Engineer: What surface does this antibody Fv cover on the bacterial protein annotated "Bacteriocin-protection, YdeI or OmpD-Associated"?

Target: MNEPGLEQVRAAKADGRWDNANTASELNVPEDFLAALEDNPEAKRFFDTLNKSSRYVIAHELTNAKKTVTRKKRFNKFLNMLLRGAKP

Starting design: VH: QVQLQQSGPGLVKPSQTLSLTCGISGDSVSSEVVRWNWLRQSPSRGLEWLGRTAYLDRWINDYAVSMKSRITINPDTSRNQFSLQLNSVTPEDTAVYYCARTLIVLPADENAVEGVWGRGTLVTVSS VL: QSVLTQPPSASGTPGQRVTISCSGSSSNIGVATVNWYQQVPGKPPKLLIYYNNQRASGVSDRFSGSKSGTSASLAISGLQSEDEADYYCEAFDRSLGSFVFGGGTKLTVL

Computed backbone of the complex, before any changes:
């Protein structure tokens, strides 16, 4: 295993570039969650202040929920956090 | 079991302030999962949302933009109620007024109680 | 003139399926969720459907909601005499900064 290649991967992961470059541009926050924000202006205003990493957390967790019950729980958790001004 | 009990005068003169109160039993006005709404209904204007209050680490009020200059909604934790004040009323404000409880978060299977409304109060604005 | 447009009336016979339409715009139904209410005369509105297609607690599975583009629809299958009521759609409108309702549809069960 060559050491320089591993060090570049570790550095990219450490500063967040690896995750942002490989996943954030491919995942969007689901449209049903965006529609729920329209009904909740406080959450929408806070959501609009979030950076790409925080939006990616929401998009990833909702998209990768395998069971409907799990997706609903994550949906409600994130909406409640945004209503209170808490980052994901 | 959550219930909403409305009170307030049924007759108000033009230019005066309409004041209504909604008492809450079976829940708290400061419950962090609900919003407390005022709405009204008239034959000429239909159903109208007026505004709401909620406690989300602080009191947050939202008012319909068309009502914002005349409306105040106040929670009262000591009496477990919330009130509506609508200033400078005209006969166009004649309606049945409702208070309503709505959930803030979208449903998981366990939050069965949604959309609890008061019985309504007819308020007539007339000389 | 309601921001959300509903037909003023609808009718069906027992056992039939009826639909009630709700037409909005890109400032409301096109971007926000739709709720549906049933109102029996003399009583306050009762929530039937929220978040476009989710039934409120205690609401029969004969009621269903859907949304496409800037329009929404309430469907009632297996129509029963107790379904005779007024039905309203609701959505947040971001240009008005307010929740808006349709004008209501009076459903008659023949």
């Amino acid at each position: 295993m060559n050491e320089p290649g591993l060090e570049q991967v570790r550095a990219a992961k450490a500063d967040g570039r690896w995750d942002n470059a490989n996943t954030a541009s491919e995942l969007n926050v689901p449209e049903d969650f965006l529609a729920a924000l329209e009904d909740n202006p406080e959450a929408k205003r806070f959501f609009d202040t979030l950076n790409k990493s925080s939006r990616y957390v929401i998009a990833h967790e909702l998209t990768n929920a395998k069971k409907t019950v799990t997706r609903k729980k994550r949906f409600n958790k994130f909406l409640n956090m945004l209503l209170r001004g808490a980052k994901p | 079991q959550v219930q909403l009990q409305q009170s307030g005068p049924g007759l108000v003169k033009p230019s005066q302030t309409l004041s209504l109160t909604c008492g809450i039993s079976g829940d708290s006005v400061s419950s962090e999962v609900v919003r407390w709404n005022w709405l009204r209904q008239s034959p000429s204007r239909g159903l109208e949302w007026l505004g709401r209050t909620a406690y989300l680490d602080r009191w947050i009020n939202d008012y319909a933009v068309s009502m914002k200059s005349r409306i105040t909604i106040n929670p009262d934790t000591s009496r477990n109620q919330f009130s509506l004040q609508l200033n400078s009323v005209t006969p166009e404000d004649t309606a049945v007024y409702y208070c309503a409880r709505t959930l803030i978060v979208l449903p998981a299977d366990e939050n069965a109680v949604e959309g609890v409304w008061g019985r309504g109060t007819l308020v007539t604005v007339s000389s | 003139q309601s921001v959300l447009t509903q037909p003023p009336s609808a009718s069906g016979t027992p056992g039939q399926r009826v639909t009630i339409s709700c037409s909005g715009s890109s400032s409301n139904i096109g971007v926000a969720t739709v709720n549906w209410y049933q109102q029996v005369p003399g009583k306050p509105p009762k929530l039937l459907i929220y978040y476009n297609n989710q039934r409120a607690s205690g609401v029969s599975d004969r009621f269903s909601g859907s949304k496409s583009g800037t329009s929404a629809s309430l469907a009632i299958s297996g129509l029963q005499s107790e379904d005779e009521a007024d039905y309203y759609c609701e959505a947040f409108d971001r240009s008005l900064g307010s929740f808006v309702f349709g004008g209501g549809t009076k459903l008659t069960v023949l």

Analyst: A mostly helical patch, with acidic E38, D39 and E42, hydrophobic F75 and L83, and basic R84. Binder residues carry HC or LC for heavy or light chain, target residues have no prefix, and numbering is sequential along each chain. All structures and binding effects here are computed, not measured, and may be mistaken.

Engineer: The starting design is our template. Would you expect HC A108R to help it engage?

Analyst: No, it should hinder engagement. This CDR-H3 alanine grazes N76. The candidate cannot be placed reliably, but arginine may be too bulky or too positive there.

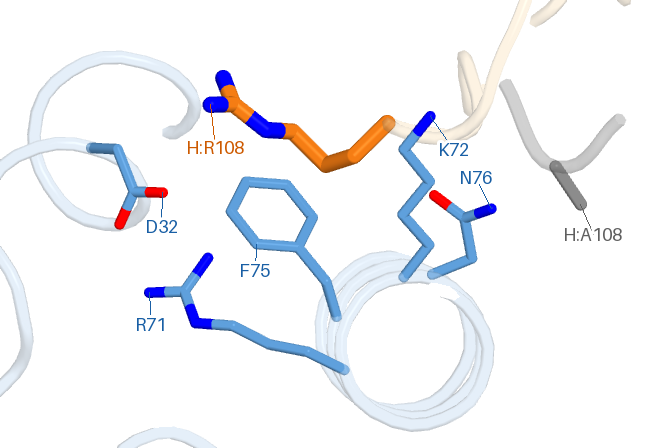
HC A108R overlaid on the template's pose near K72 and N76, with the old side chain gray, the new orange and target residues blue. In every panel, a dashed line is a polar contact in that particular model; some don't hold up in repeat predictions, and the text doesn't count them.

Engineer: Verdict on HC D57Y + LC Y51W?

Analyst: Neutral, as predicted. In CDR-H2, tyrosine trades a salt bridge to R84 for packing against it. In CDR-L2, tryptophan gives up the F75 contact and only brushes A36. The pair is tolerated, though its effects could offset each other.

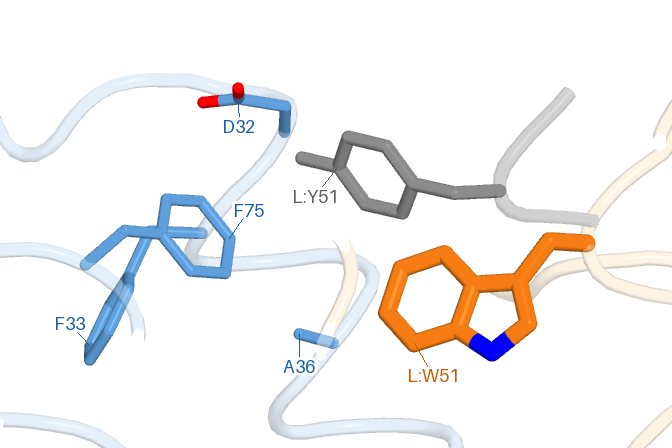
LC Y51W near A36 and F75.

Engineer: In which direction does HC E32D + LC A32E push binding?

Analyst: Sharply downward, in the prediction. HC E32 in CDR-H1 forms a salt bridge with R84, while LC A32 in CDR-L1 skims A35, E38 and D39. No dependable pose emerges. The shorter aspartate might miss R84, and the added glutamate might repel the acids.

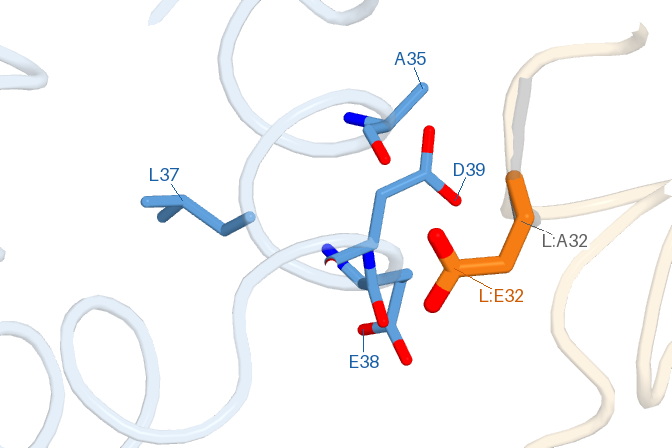
LC A32E overlaid on the template's pose near E38 and D39.

Engineer: Does LC V31I outperform the template?

Analyst: No, they are predicted to bind alike. Either side chain rests against E38 from CDR-L1. HC D62 gains a salt bridge to R45 and LC T33 a backbone hydrogen bond to D39, without evident benefit.

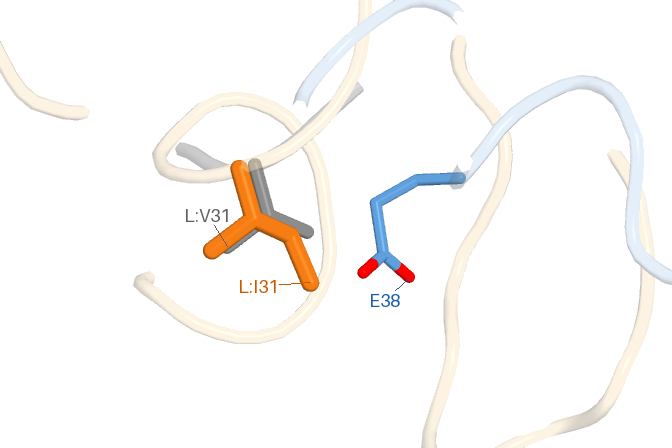
LC V31I beside E38.

Engineer: Should LC A32N + LC T33L help engagement?

Analyst: No, I expect it to hinder. The alanine makes only glancing contacts, but the threonine lies against A35 and hydrogen-bonds to D39. Leucine lacks that hydroxyl, a plausible cost, although the new contacts are uncertain and asparagine could contribute.

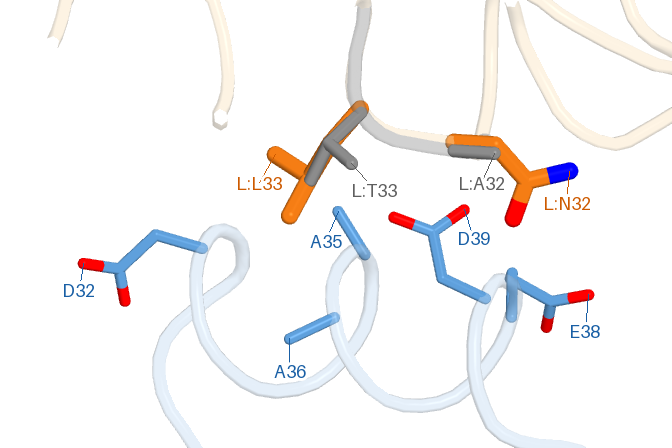
LC A32N + LC T33L overlaid on the template's pose near A35, E38 and D39.

Engineer: Your verdict on HC E32Y + LC V31N?

Analyst: Predicted to be detrimental. Tyrosine cannot keep the glutamate's salt bridge to R84, and asparagine puts a polar group where valine meets E38. With the pose unresolved, either could be responsible.

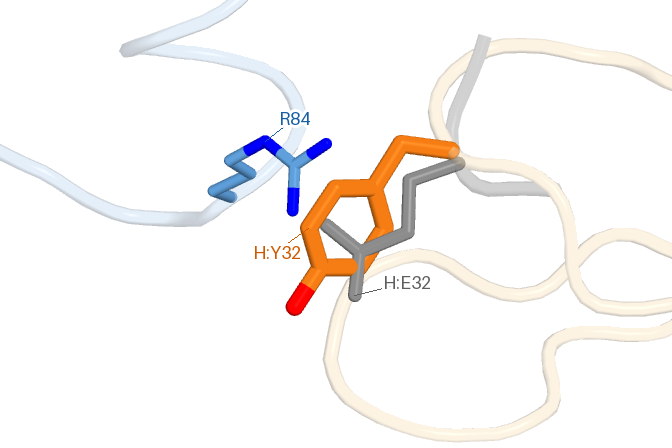
HC E32Y overlaid on the template's pose beside R84.

Engineer: Which way does HC L56P + LC F92S move binding?

Analyst: Downward, as modelled. The CDR-H2 leucine sits against L83, and the CDR-L3 phenylalanine against E38. Both replacements offer less packing surface, and proline may distort its loop, but there is no trustworthy pose to check this against.

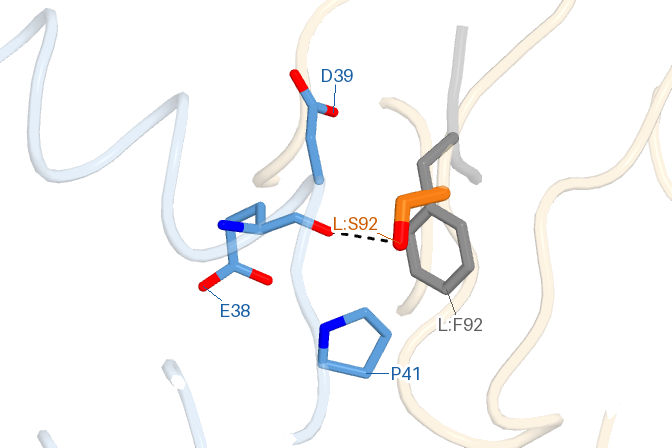
LC F92S near E38, D39 and P41.

Engineer: Does HC P107M beat the template?

Analyst: No, computed binding is similar. The CDR-H3 proline only grazes K72 and N76. Methionine packs against K72 and F75 and makes a backbone hydrogen bond to N76. However, HC L106 loses its F75 contact, which may offset the gain.

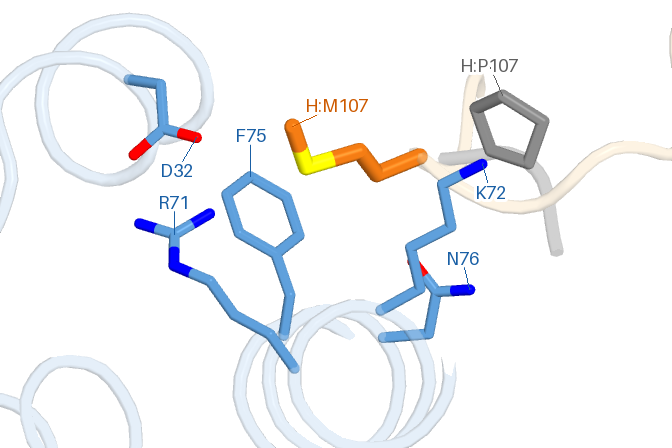
HC P107M near K72, F75 and N76.

Engineer: Would you expect HC L56W + HC I104P to help?

Analyst: No, it should weaken engagement. HC L56 contacts L83, while HC I104 in CDR-H3 lightly touches N40, L79 and L83. The candidate's placement is unclear. Tryptophan might crowd the site, or proline might bend the loop.

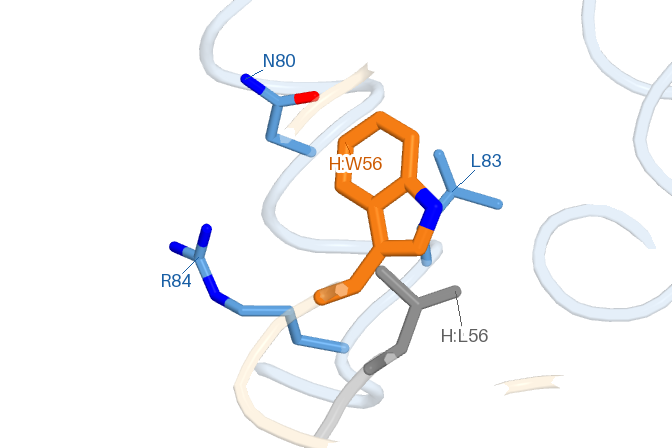
HC L56W near N80, L83 and R84.

Engineer: Verdict on HC G115M?

Analyst: Neutral, by prediction. Neither residue makes lasting target contact from this CDR-H3 position. A salt bridge appears between HC R52 and E42, with no clear advantage.

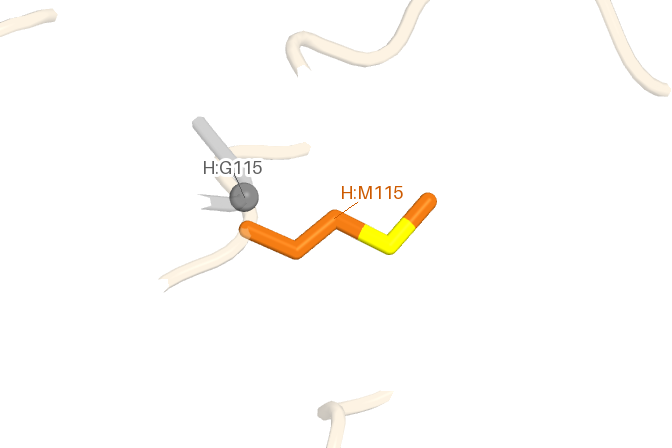
HC G115M, with no target residue close enough to draw.

Engineer: Where does LC T33V + LC Y51K take binding?

Analyst: Far downward, in the prediction. Valine keeps threonine's shape but lacks the hydroxyl for D39, and lysine replaces the aromatic ring against F75 with a charged chain. Both are plausible costs, though the new arrangement is unknown.

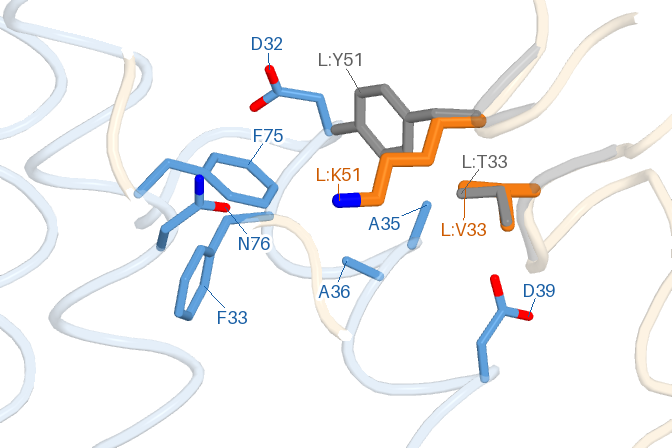
LC T33V + LC Y51K overlaid on the template's pose near A35, D39 and F75.

Engineer: Does LC F99H outperform the template?

Analyst: No, they should perform alike. In CDR-L3, histidine replaces packing against D39 with a hydrogen bond. Meanwhile HC L106 loses its packing with F75, and LC T33 with A35, so this may be an even trade.

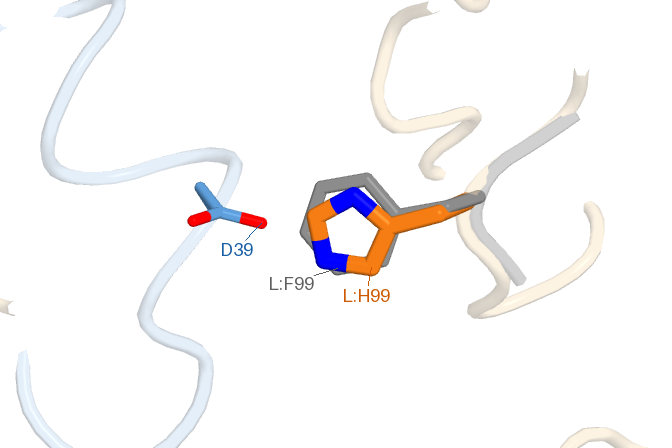
LC F99H beside D39, with the old binder overlaid on the new pose.

Engineer: Would HC L106R help engagement?

Analyst: No, predicted engagement seems unaffected. Arginine loses leucine's F75 packing but keeps the backbone hydrogen bond to N76, suggesting that this side chain is not essential in this template.

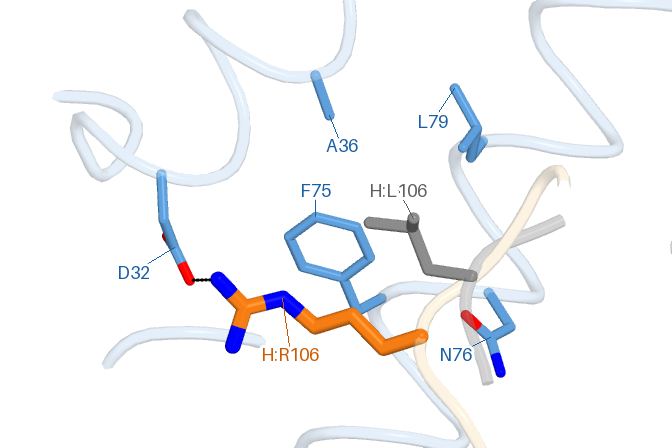
HC L106R near F75, N76 and L79.

Engineer: Your call on HC L56Y + LC Y51K?

Analyst: Detrimental, as computed. A larger ring replaces the leucine against L83, and lysine again removes the ring against F75. Either could disturb hydrophobic packing, but the new contacts cannot be established.

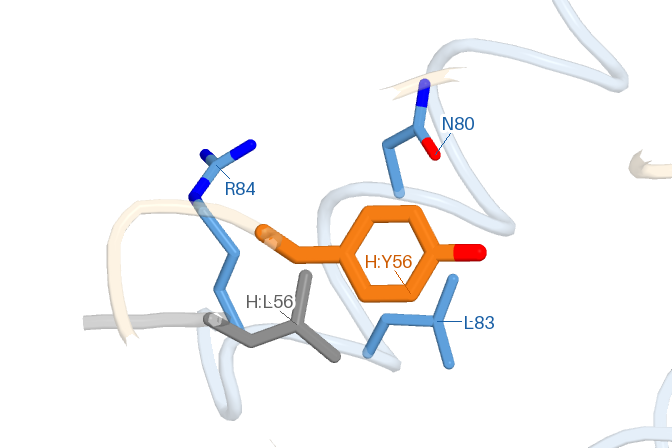
HC L56Y near N80, L83 and R84.

Engineer: In which direction does HC A108R + LC Y51L push binding?

Analyst: Downward, by prediction, and without a settled pose. The arginine near N76 is already unfavorable alone, so this says little about whether leucine can replace tyrosine against F75.

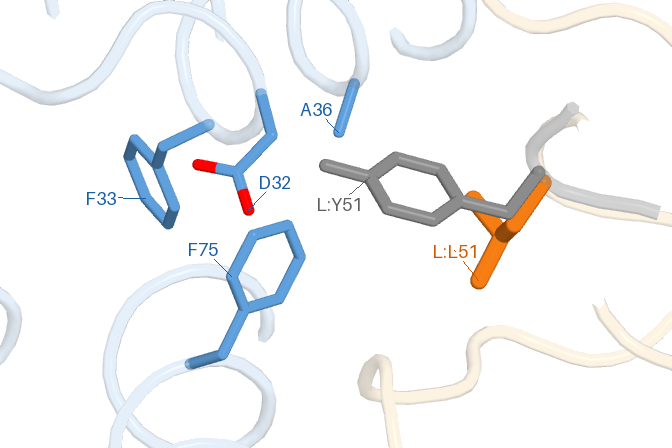
LC Y51L overlaid on the template's pose near A36 and F75.

Engineer: Does HC V33L + HC P107L outperform the template?

Analyst: Yes, it is predicted to bind better and becomes the template. In CDR-H1, HC L33 just reaches N80, where valine has no stable contact. HC L107 goes beyond proline's light touch, packing against K72 and F75 with a backbone hydrogen bond to N76. HC R52 gains a salt bridge to E42, while HC L106 leaves F75. Methionine at HC 107 makes the same contacts without benefit, so those alone don't explain the gain, and neither edit earns sole credit.

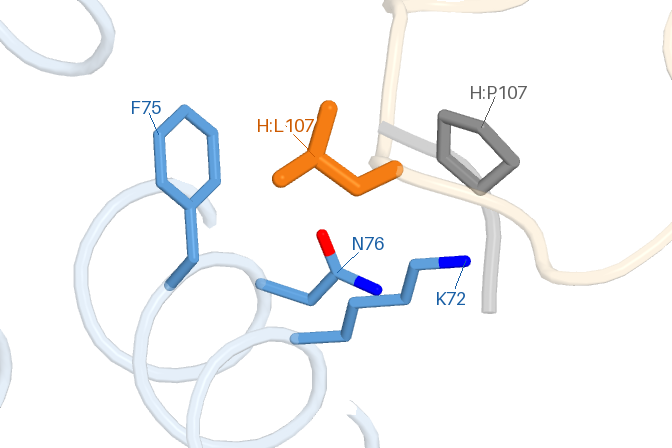
HC P107L near K72, F75 and N76.

Engineer: On that template, would you expect LC F92R to help?

Analyst: Yes, it should help greatly, and it is kept. Here phenylalanine rests against P41, whereas arginine packs against both P41 and D39. Its positive charge probably suits this acidic stretch, although it makes no modelled salt bridge. The gain comes despite HC R52 losing its bridge to E42.

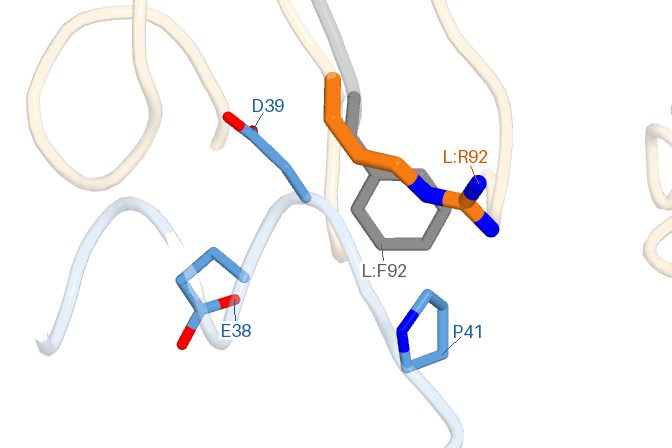
LC F92R near E38, D39 and P41.

Engineer: Which design comes out best overall?

Analyst: HC V33L + HC P107L + LC F92R, predicted to bind far better than the start, with moderate confidence in its interface.

Final design: VH: QVQLQQSGPGLVKPSQTLSLTCGISGDSVSSELVRWNWLRQSPSRGLEWLGRTAYLDRWINDYAVSMKSRITINPDTSRNQFSLQLNSVTPEDTAVYYCARTLIVLLADENAVEGVWGRGTLVTVSS VL: QSVLTQPPSASGTPGQRVTISCSGSSSNIGVATVNWYQQVPGKPPKLLIYYNNQRASGVSDRFSGSKSGTSASLAISGLQSEDEADYYCEARDRSLGSFVFGGGTKLTVL

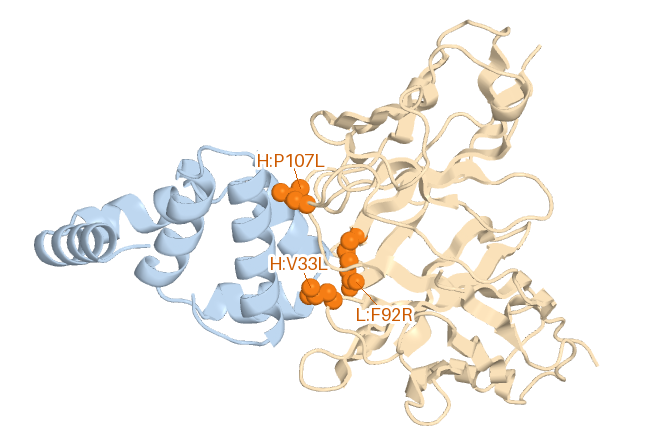
The final complex, with the target pale blue, the binder pale orange and the changed side chains as orange spheres.

Engineer: So what does this target want from a binder?

Analyst: The predictions favor positive and hydrogen-bonding side chains along the acidic stretch. LC R92 by D39 and P41 has the clearest support, alongside LC R94 pairing with E38, LC T33 bonding to D39 and HC R35 to N40. R84 takes acidic partners, HC E32 and HC D57, though the latter appears replaceable.

Elsewhere they favor aliphatic packing: HC L107 on K72 and F75, HC L33 on N80, HC L106 on A36 and L79, and HC L56 and HC I104 on L83.

They disfavor arginine in place of the small HC A108. More tentatively, since the evidence comes from paired edits, they argue against an acid at LC 32, serine at LC 92, losing the LC T33 hydroxyl or the aromatic ring at LC 51, replacing HC E32 or HC L56, and proline at HC 104.